User: What surface does this nanobody cover on its target, a PIN domain-containing protein from Cytophagales?

Target: MKPIIVVDANILMSALITQQGKIAFALLEASERYRLVSCHFLYVELFKHKDKLVKLSGLDEPDFLDFLLGILNRVEFQSESLLPVDVVNKARLLVADIDPRDIYYVALTIHLRARLWTGDRKLAEALQKKGISFLCSTADVLS

Starting nanobody: EVQLVESGGGLVQAGGSLRLSCVASGITVSSAFLAWYRQPPGNERDWVATIFRSTIKYADSVKGRFTVSRDNAKNTLYLQMNSLEPEDTATYYCWDLLNTIWGQGTLVTVSS

The predicted pose of the binder on its target:
């Protein structure tokens, strides 16, 4: 059974912007070895920034959307409404003072007993100081 | 089963040209997202170029010297390499981004 990695919007946005980059390569390769999972909030973040992402990607919009669909097909999405309230509250206590946009990604990670893939050093350092060890880097995903 | 088979590598003097081929089966080249990568001896694979349906992107180190094209009738992706430099010496790989499939590679050696 494949181990689970939770991905946040920043990982997907990085892959969309730089299709030849290390994160895009790692994401596409990792889907063969891991279950990549995220929550529906990721869609909200992606669509909020869609026009900017198209511009930064250097792709015309049809190519961008086709690549986006290819990336999204590698990710299993779960509803935040199915997360236990106590797990969401635990995640809020961990990250609301750091970045409240991460609450549901962290809650999903705790709920699934998974690892959270993030490139956010500020989040990783802050959670490490709180004794949290379920984060992984792009280098960890590639190894 | 998706397969990518590279060919056209060889020894060439600096300033010369080569055309590499990537023959595909199991996918349609005209609709696939394909890339060329290269791996210099003893180093990691470096991105060279990517071709989407309508967009082509090149690494800065090859822009203006290398050109990607397709022959849909032969289901083949090409990499035309001009003005070759010794730093272009590498094994060149064709890569299918979304199916995550590599070819076996073809060696290009550029002598000074």
């Amino acid at each position: 059974m494949k181990p689970i990695i939770v991905v946040d919007a920043n990982i997907l946005m990085s892959a969309l912007i730089t299709q030849q980059g290390k994160i895009a390569f790692a994401l596409l390769e990792a889907s063969e070895r891991y279950r990549l999972v995220s929550c529906h909030f990721l869609y909200v973040e992606l669509f909020k920034h869609k026009d900017k992402l198209v511009k930064l990607s250097g792709l015309d919009e049809p190519d961008f959307l086709d690549f986006l669909l290819g990336i999204l097909n590698r990710v299993e999405f779960q509803s935040e409404s199915l997360l236990p309230v106590d797990v969401v509250n635990k995640a809020r206590l961990l990250v609301a003072d750091i970045d409240p946009r991460d609450i549901y990604y962290v809650a999903l990670t705790i709920h699934l007993r998974a690892r959270l893939w993030t490139g956010d050093r500020k989040l990783a350092e802050a959670l490490q100081k709180k004794g949290i060890s379920f984060l992984c880097s792009t280098a960890d995903v590639l190894s | 089963e998706v397969q990518l088979v590279e060919s056209g590598g060889g020894l060439v003097q600096a300033g010369g040209s080569l055309r590499l081929s990537c023959v595909a089966s199991g996918i349609t080249v005209s609709s696939a997202f394909l890339a060329w990568y290269r791996q210099p001896p003893g180093n990691e694979r470096d991105w060279v170029a990517t071709i989407f349906r309508s967009t082509i992107k090149y690494a800065d180190s090859v822009k203006g010297r290398f050109t990607v094209s397709r022959d849909n009738a032969k289901n083949t992706l090409y990499l035309q390499m001009n003005s070759l430099e010794p730093e272009d010496t590498a094994t060149y790989y064709c890569w299918d981004l979304l199916n995550t499939i590599w070819g076996q590679g073809t060696l290009v050696t550029v002598s000074s």

Reply: A mostly helical patch, with the target's hydrophobic F25, L28 and F67, acidic D63 and D66, and loop residues around Q19 and L59. Numbering is sequential along each chain, with no antibody scheme. All structures and binding effects here are computed, not measured.

User: I'm worried that F33→S, F52→M and R53→K in the nanobody might wreck binding. Should I be?

Reply: No, predicted binding improves. In CDR2, M52 keeps phenylalanine's contacts with the target's Q19, L59, D63 and F67. K53 drops the salt bridge to target D66, and CDR1's S33 loses steady contact. The binder's T55 and L98 gain contacts, perhaps as the interface resettles. This mutant becomes the parent.

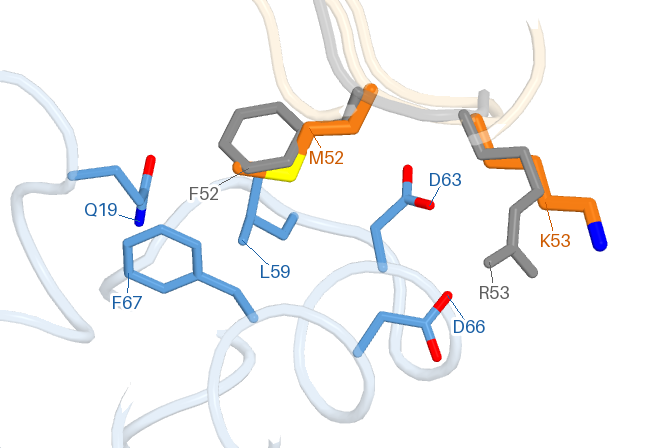
F52→M and R53→K (old side chains gray, new orange) beside the target's L59, D63, D66 and F67 (blue). The close-ups each come from a single predicted structure, whose polar contacts are dashed; a bond that most other predictions lack is treated as absent in the text.

User: Is K53→H with K57→Q bad news for binding?

Reply: Yes, predicted binding suffers badly. H53 keeps the backbone hydrogen bond to target D63. In the same loop, Q57 still bonds to the backbone of target S57 but loses lysine's bond to target Q19, possibly for lack of reach. The parent stays.

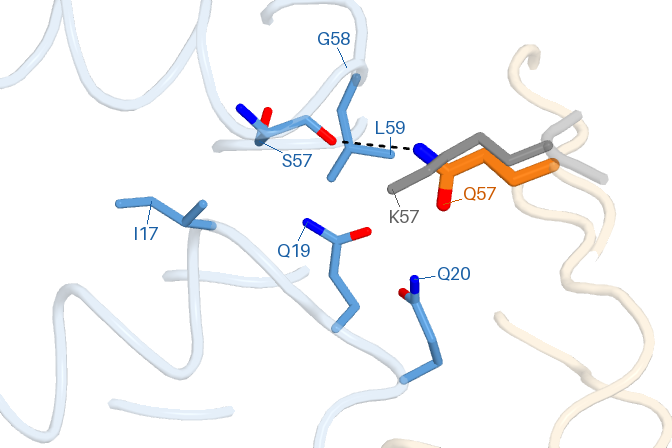
K57→Q near the target's Q19 and S57.

User: Should L97→I, L98→F and T100→L together be considered a gain-of-binding mutant?

Reply: Yes, it gains predicted binding. In CDR3, F98 keeps leucine's contacts with the target's L28, F67 and G70, and its backbone bond to R74. L100 lies against target L28 and now E32, while I97 makes only glancing contact. Larger nonpolar side chains plausibly cover this patch better. This is the new parent.

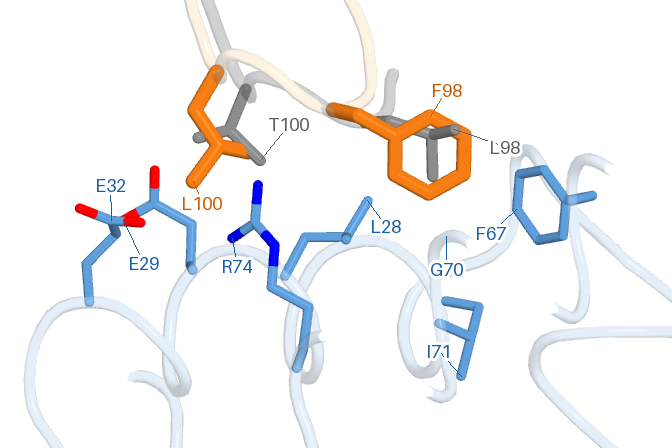
L98→F and T100→L by the target's L28, E32, F67 and R74.

User: Is binding preserved with M52→K, S54→I and L100→N?

Reply: No, it's predicted to fall sharply, with no reliable placement of the nanobody. The mutations put charge beside the target's L59 and F67, remove a hydroxyl that bonds to its D60 and D63, and turn a nonpolar contact with its L28 polar. Any could contribute.

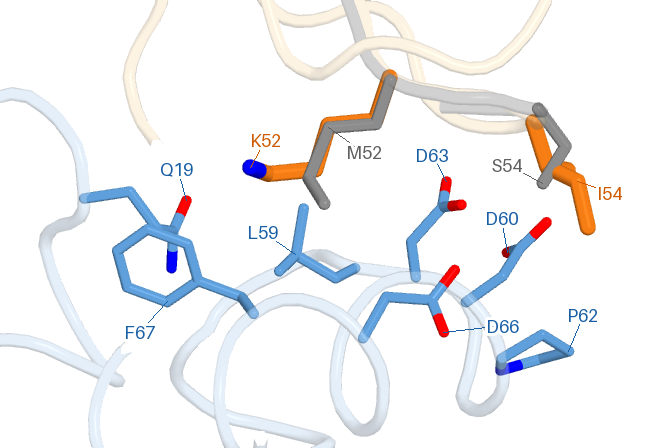
M52→K and S54→I near the target's L59, D60, D63 and F67.

User: Should I worry about M52→R with F98→Y?

Reply: Yes, binding is predicted to be far worse, and the docking is uncertain. Both parent residues touch target F67, whose oily surroundings may accommodate a charge or hydroxyl poorly.

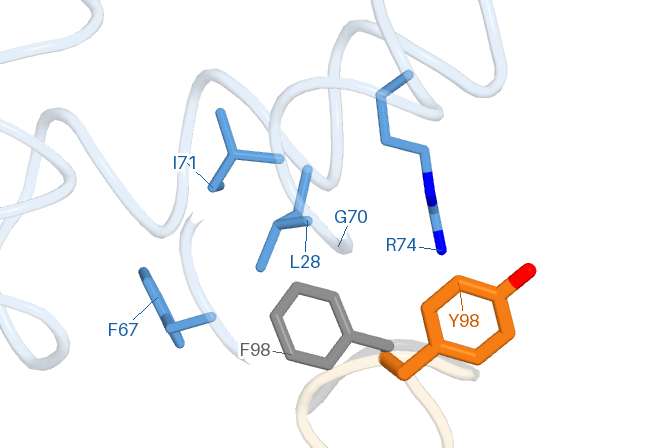
F98→Y, laid onto the parent's pose, near the target's L28, F67 and G70.

User: Do K57→R, I97→G and F98→Y spell trouble?

Reply: Yes, predicted binding drops steeply, and no dependable complex emerges. Arginine keeps the charge but may not reproduce lysine's bonds to the target's Q19 and S57. Glycine could loosen CDR3, and tyrosine again brings a hydroxyl toward nonpolar surface.

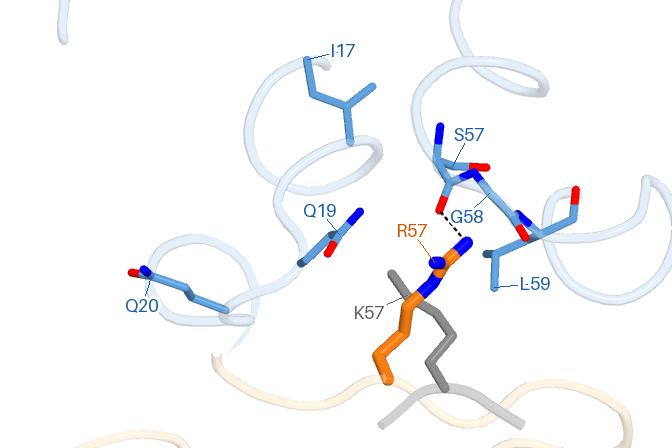
K57→R beside the target's Q19 and S57.

User: Do M52→R, K57→M and F98→Q add up to a gain?

Reply: No, a large predicted loss, with the binding position unresolved. Methionine cannot donate lysine's hydrogen bonds, and both nonpolar partners of target F67 become polar, so blame can't be apportioned.

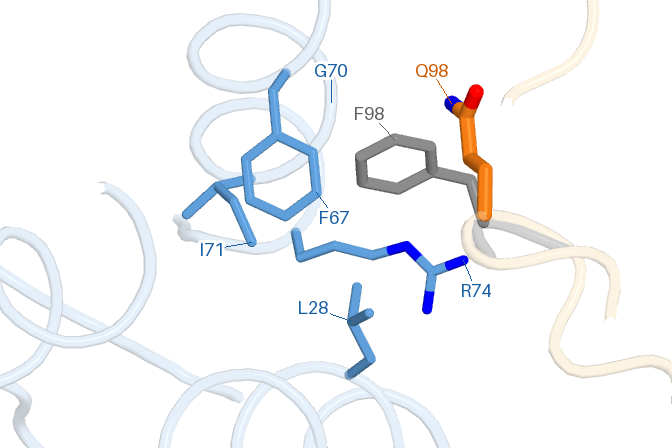
F98→Q, laid onto the parent's pose, by the target's L28, F67 and I71.

User: Does binding survive S33→H and W95→Y?

Reply: It survives and improves, in the prediction. Where serine had no steady partner, the longer H33 hydrogen-bonds to target D66. In CDR3, Y95 rests against target F25 as tryptophan did. The new bond may help, though neither mutation appears alone. Both carry forward into the parent.

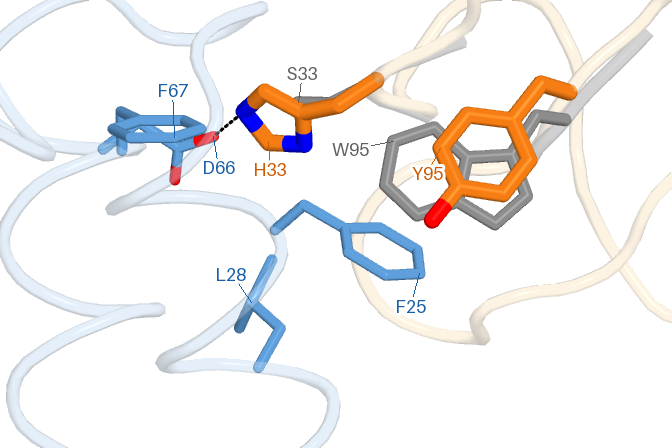
W95→Y and S33→H with the target's F25 and D66.

User: Might M52→Y, K57→N and L100→Q wreck binding?

Reply: Yes, it's predicted to worsen greatly, leaving no trustworthy arrangement to inspect. Tyrosine may crowd methionine's site by target L59 and F67, asparagine is much shorter than lysine, and glutamine replaces a nonpolar contact with target F25 and L28.

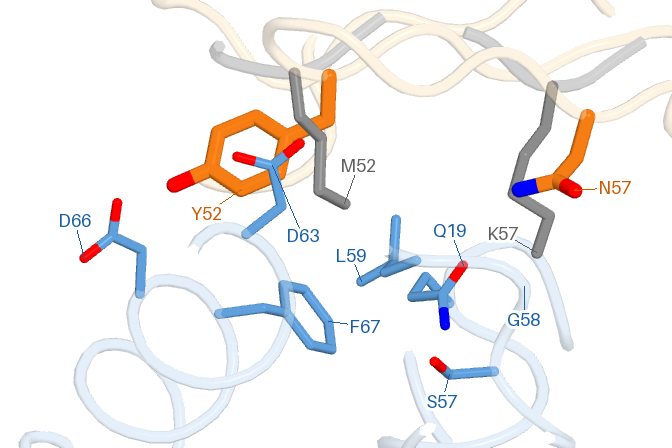
M52→Y and K57→N near the target's Q19, S57, L59 and F67.

User: Is K57→E with L100→Q bad news?

Reply: Yes, predicted binding suffers heavily. E57 only grazes the target's Q19 and S57, as its carboxylate cannot donate lysine's bonds. Q100 trades contact with target F25 for hydrogen bonds to R74 and the L28 backbone, which apparently don't compensate.

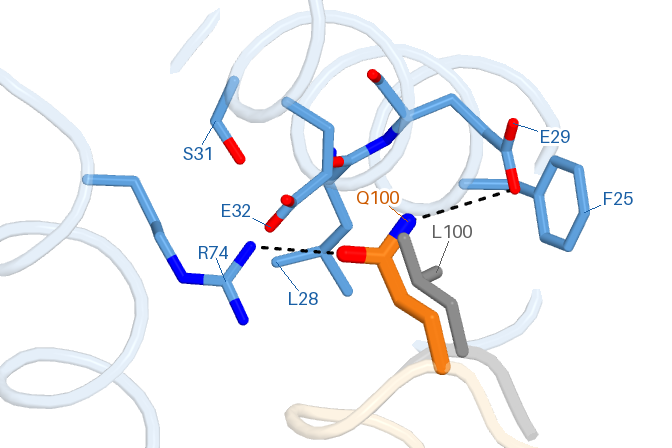
L100→Q among the target's F25, L28 and R74.

User: Would T55→N, K57→T and L100→I count as a gain?

Reply: No, they lose a great deal of predicted binding. N55 keeps the bonds involving backbone but loses threonine's side-chain bond to target D63. The short T57 has no lasting partner, and I100 shifts from target F25 toward E32 and R74. A weakened CDR2 network is a plausible cause.

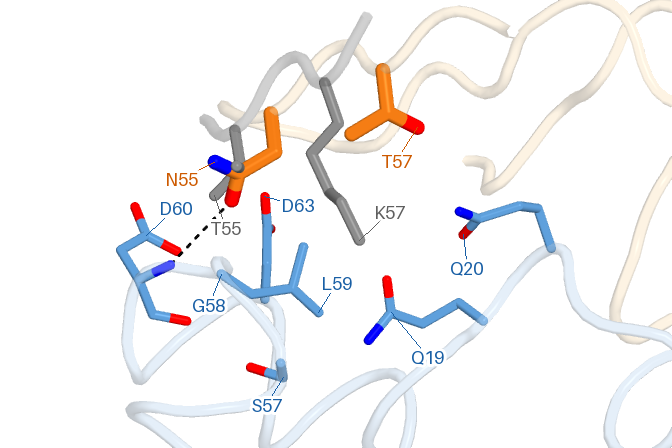
T55→N and K57→T near the target's Q19, S57, D60 and D63.

User: Is binding retained with T55→V, K57→L and F98→Y?

Reply: No, the prediction is far poorer and settles on no clear fit. Valine and leucine remove the groups that bond to the target's D63, Q19 and S57, while tyrosine adds polarity near its F67 and I71.

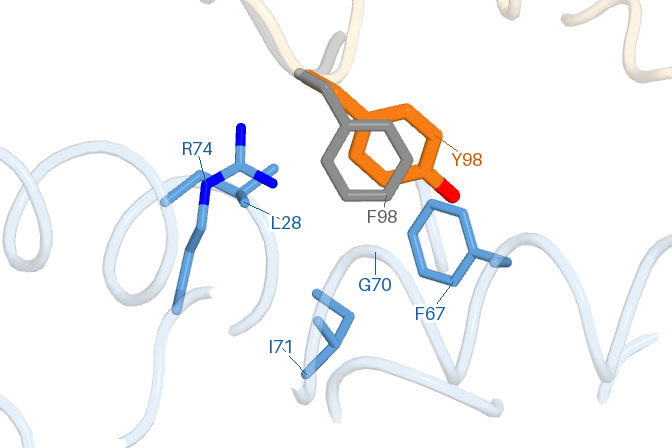
F98→Y, laid onto the parent's pose, beside the target's F67, G70 and I71.

User: Should H33→F, I97→S and L100→I concern me?

Reply: Yes, binding is expected to weaken greatly. F33 swaps the bond to target D66 for contact with Q19 and F67, S97 merely brushes target L28, and I100 leaves target F25. The binder's M52 and F98 also shed contacts, suggesting a wider disturbance.

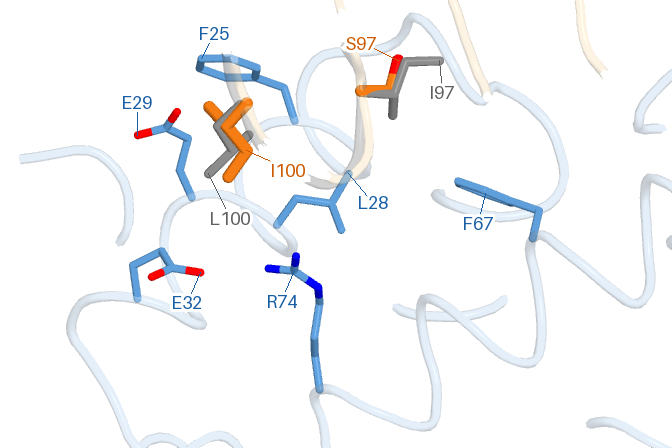
L100→I and I97→S near the target's F25, L28, E32 and F67.

User: Will K57→M, Y95→W and I97→T hurt?

Reply: Yes, predicted binding suffers. W95 still meets target F25, and T97 stays peripheral. M57 has roughly lysine's length but loses its bonds to target Q19 and S57, hinting that length isn't enough. The binder's H33 also loses its bond to target D66.

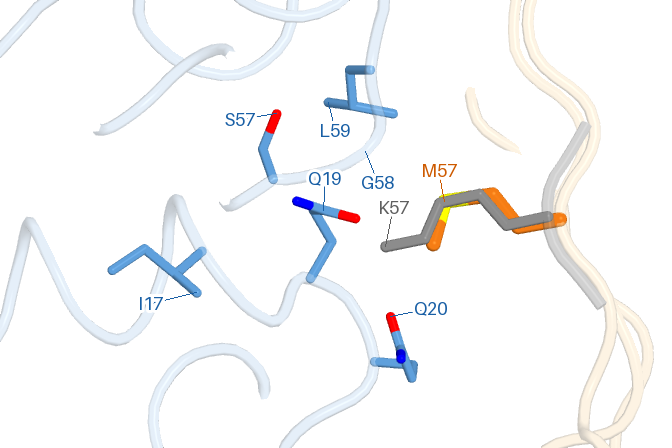
K57→M beside the target's Q19, S57 and L59.

User: Do S54→I, Y95→R and L100→P make a gain-of-binding mutant?

Reply: No, it loses predicted binding. I54 touches the target's D60 and P62 but lacks serine's side-chain bonds to D60 and D63. R95 still meets target F25, while P100 leaves F25 and L28 for E29. Lost hydrogen bonding and nonpolar cover may both matter.

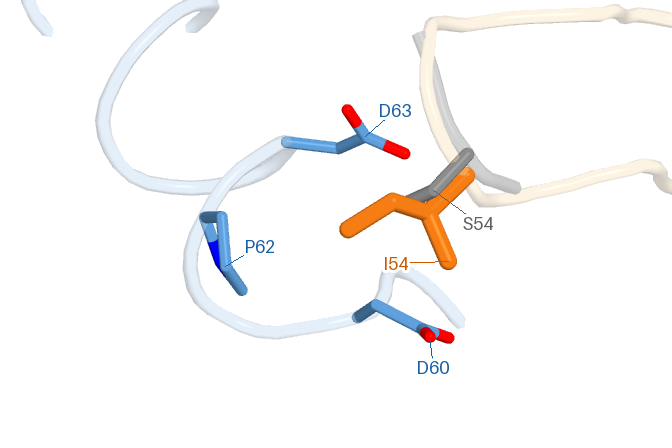
S54→I by the target's D60, P62 and D63.

User: Which design is best overall?

Reply: The parent carrying H33, M52, K53, Y95, I97, F98 and L100. Its interface is confidently modelled, and its predicted binding far exceeds the start's.

Sequence: EVQLVESGGGLVQAGGSLRLSCVASGITVSSAHLAWYRQPPGNERDWVATIMKSTIKYADSVKGRFTVSRDNAKNTLYLQMNSLEPEDTATYYCYDIFNLIWGQGTLVTVSS

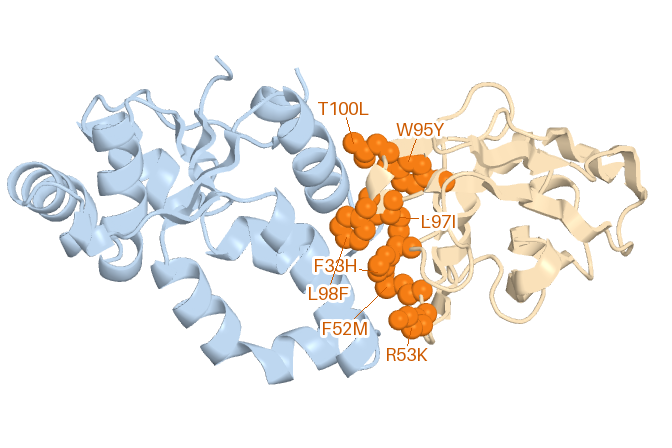
The final complex, with the target pale blue, the binder pale orange and side chains that differ from the start as orange spheres.

User: So what does this target want from a binder?

Reply: The predictions favor hydrogen-bonding side chains along its polar edge: the binder's S54 and T55 for target D60 and D63, H33 for D66, and K57 for Q19 and the S57 backbone. For its hydrophobic surface they favor M52 against target L59 and F67, F98 against L28, F67 and I71, and Y95 and L100 around F25.

They disfavor replacing K57, removing the hydroxyls at 54 or 55, charge or tyrosine at 52, and polar groups at 98 or 100. Every mutation comes with others, so these preferences are inferred from patterns across mutants.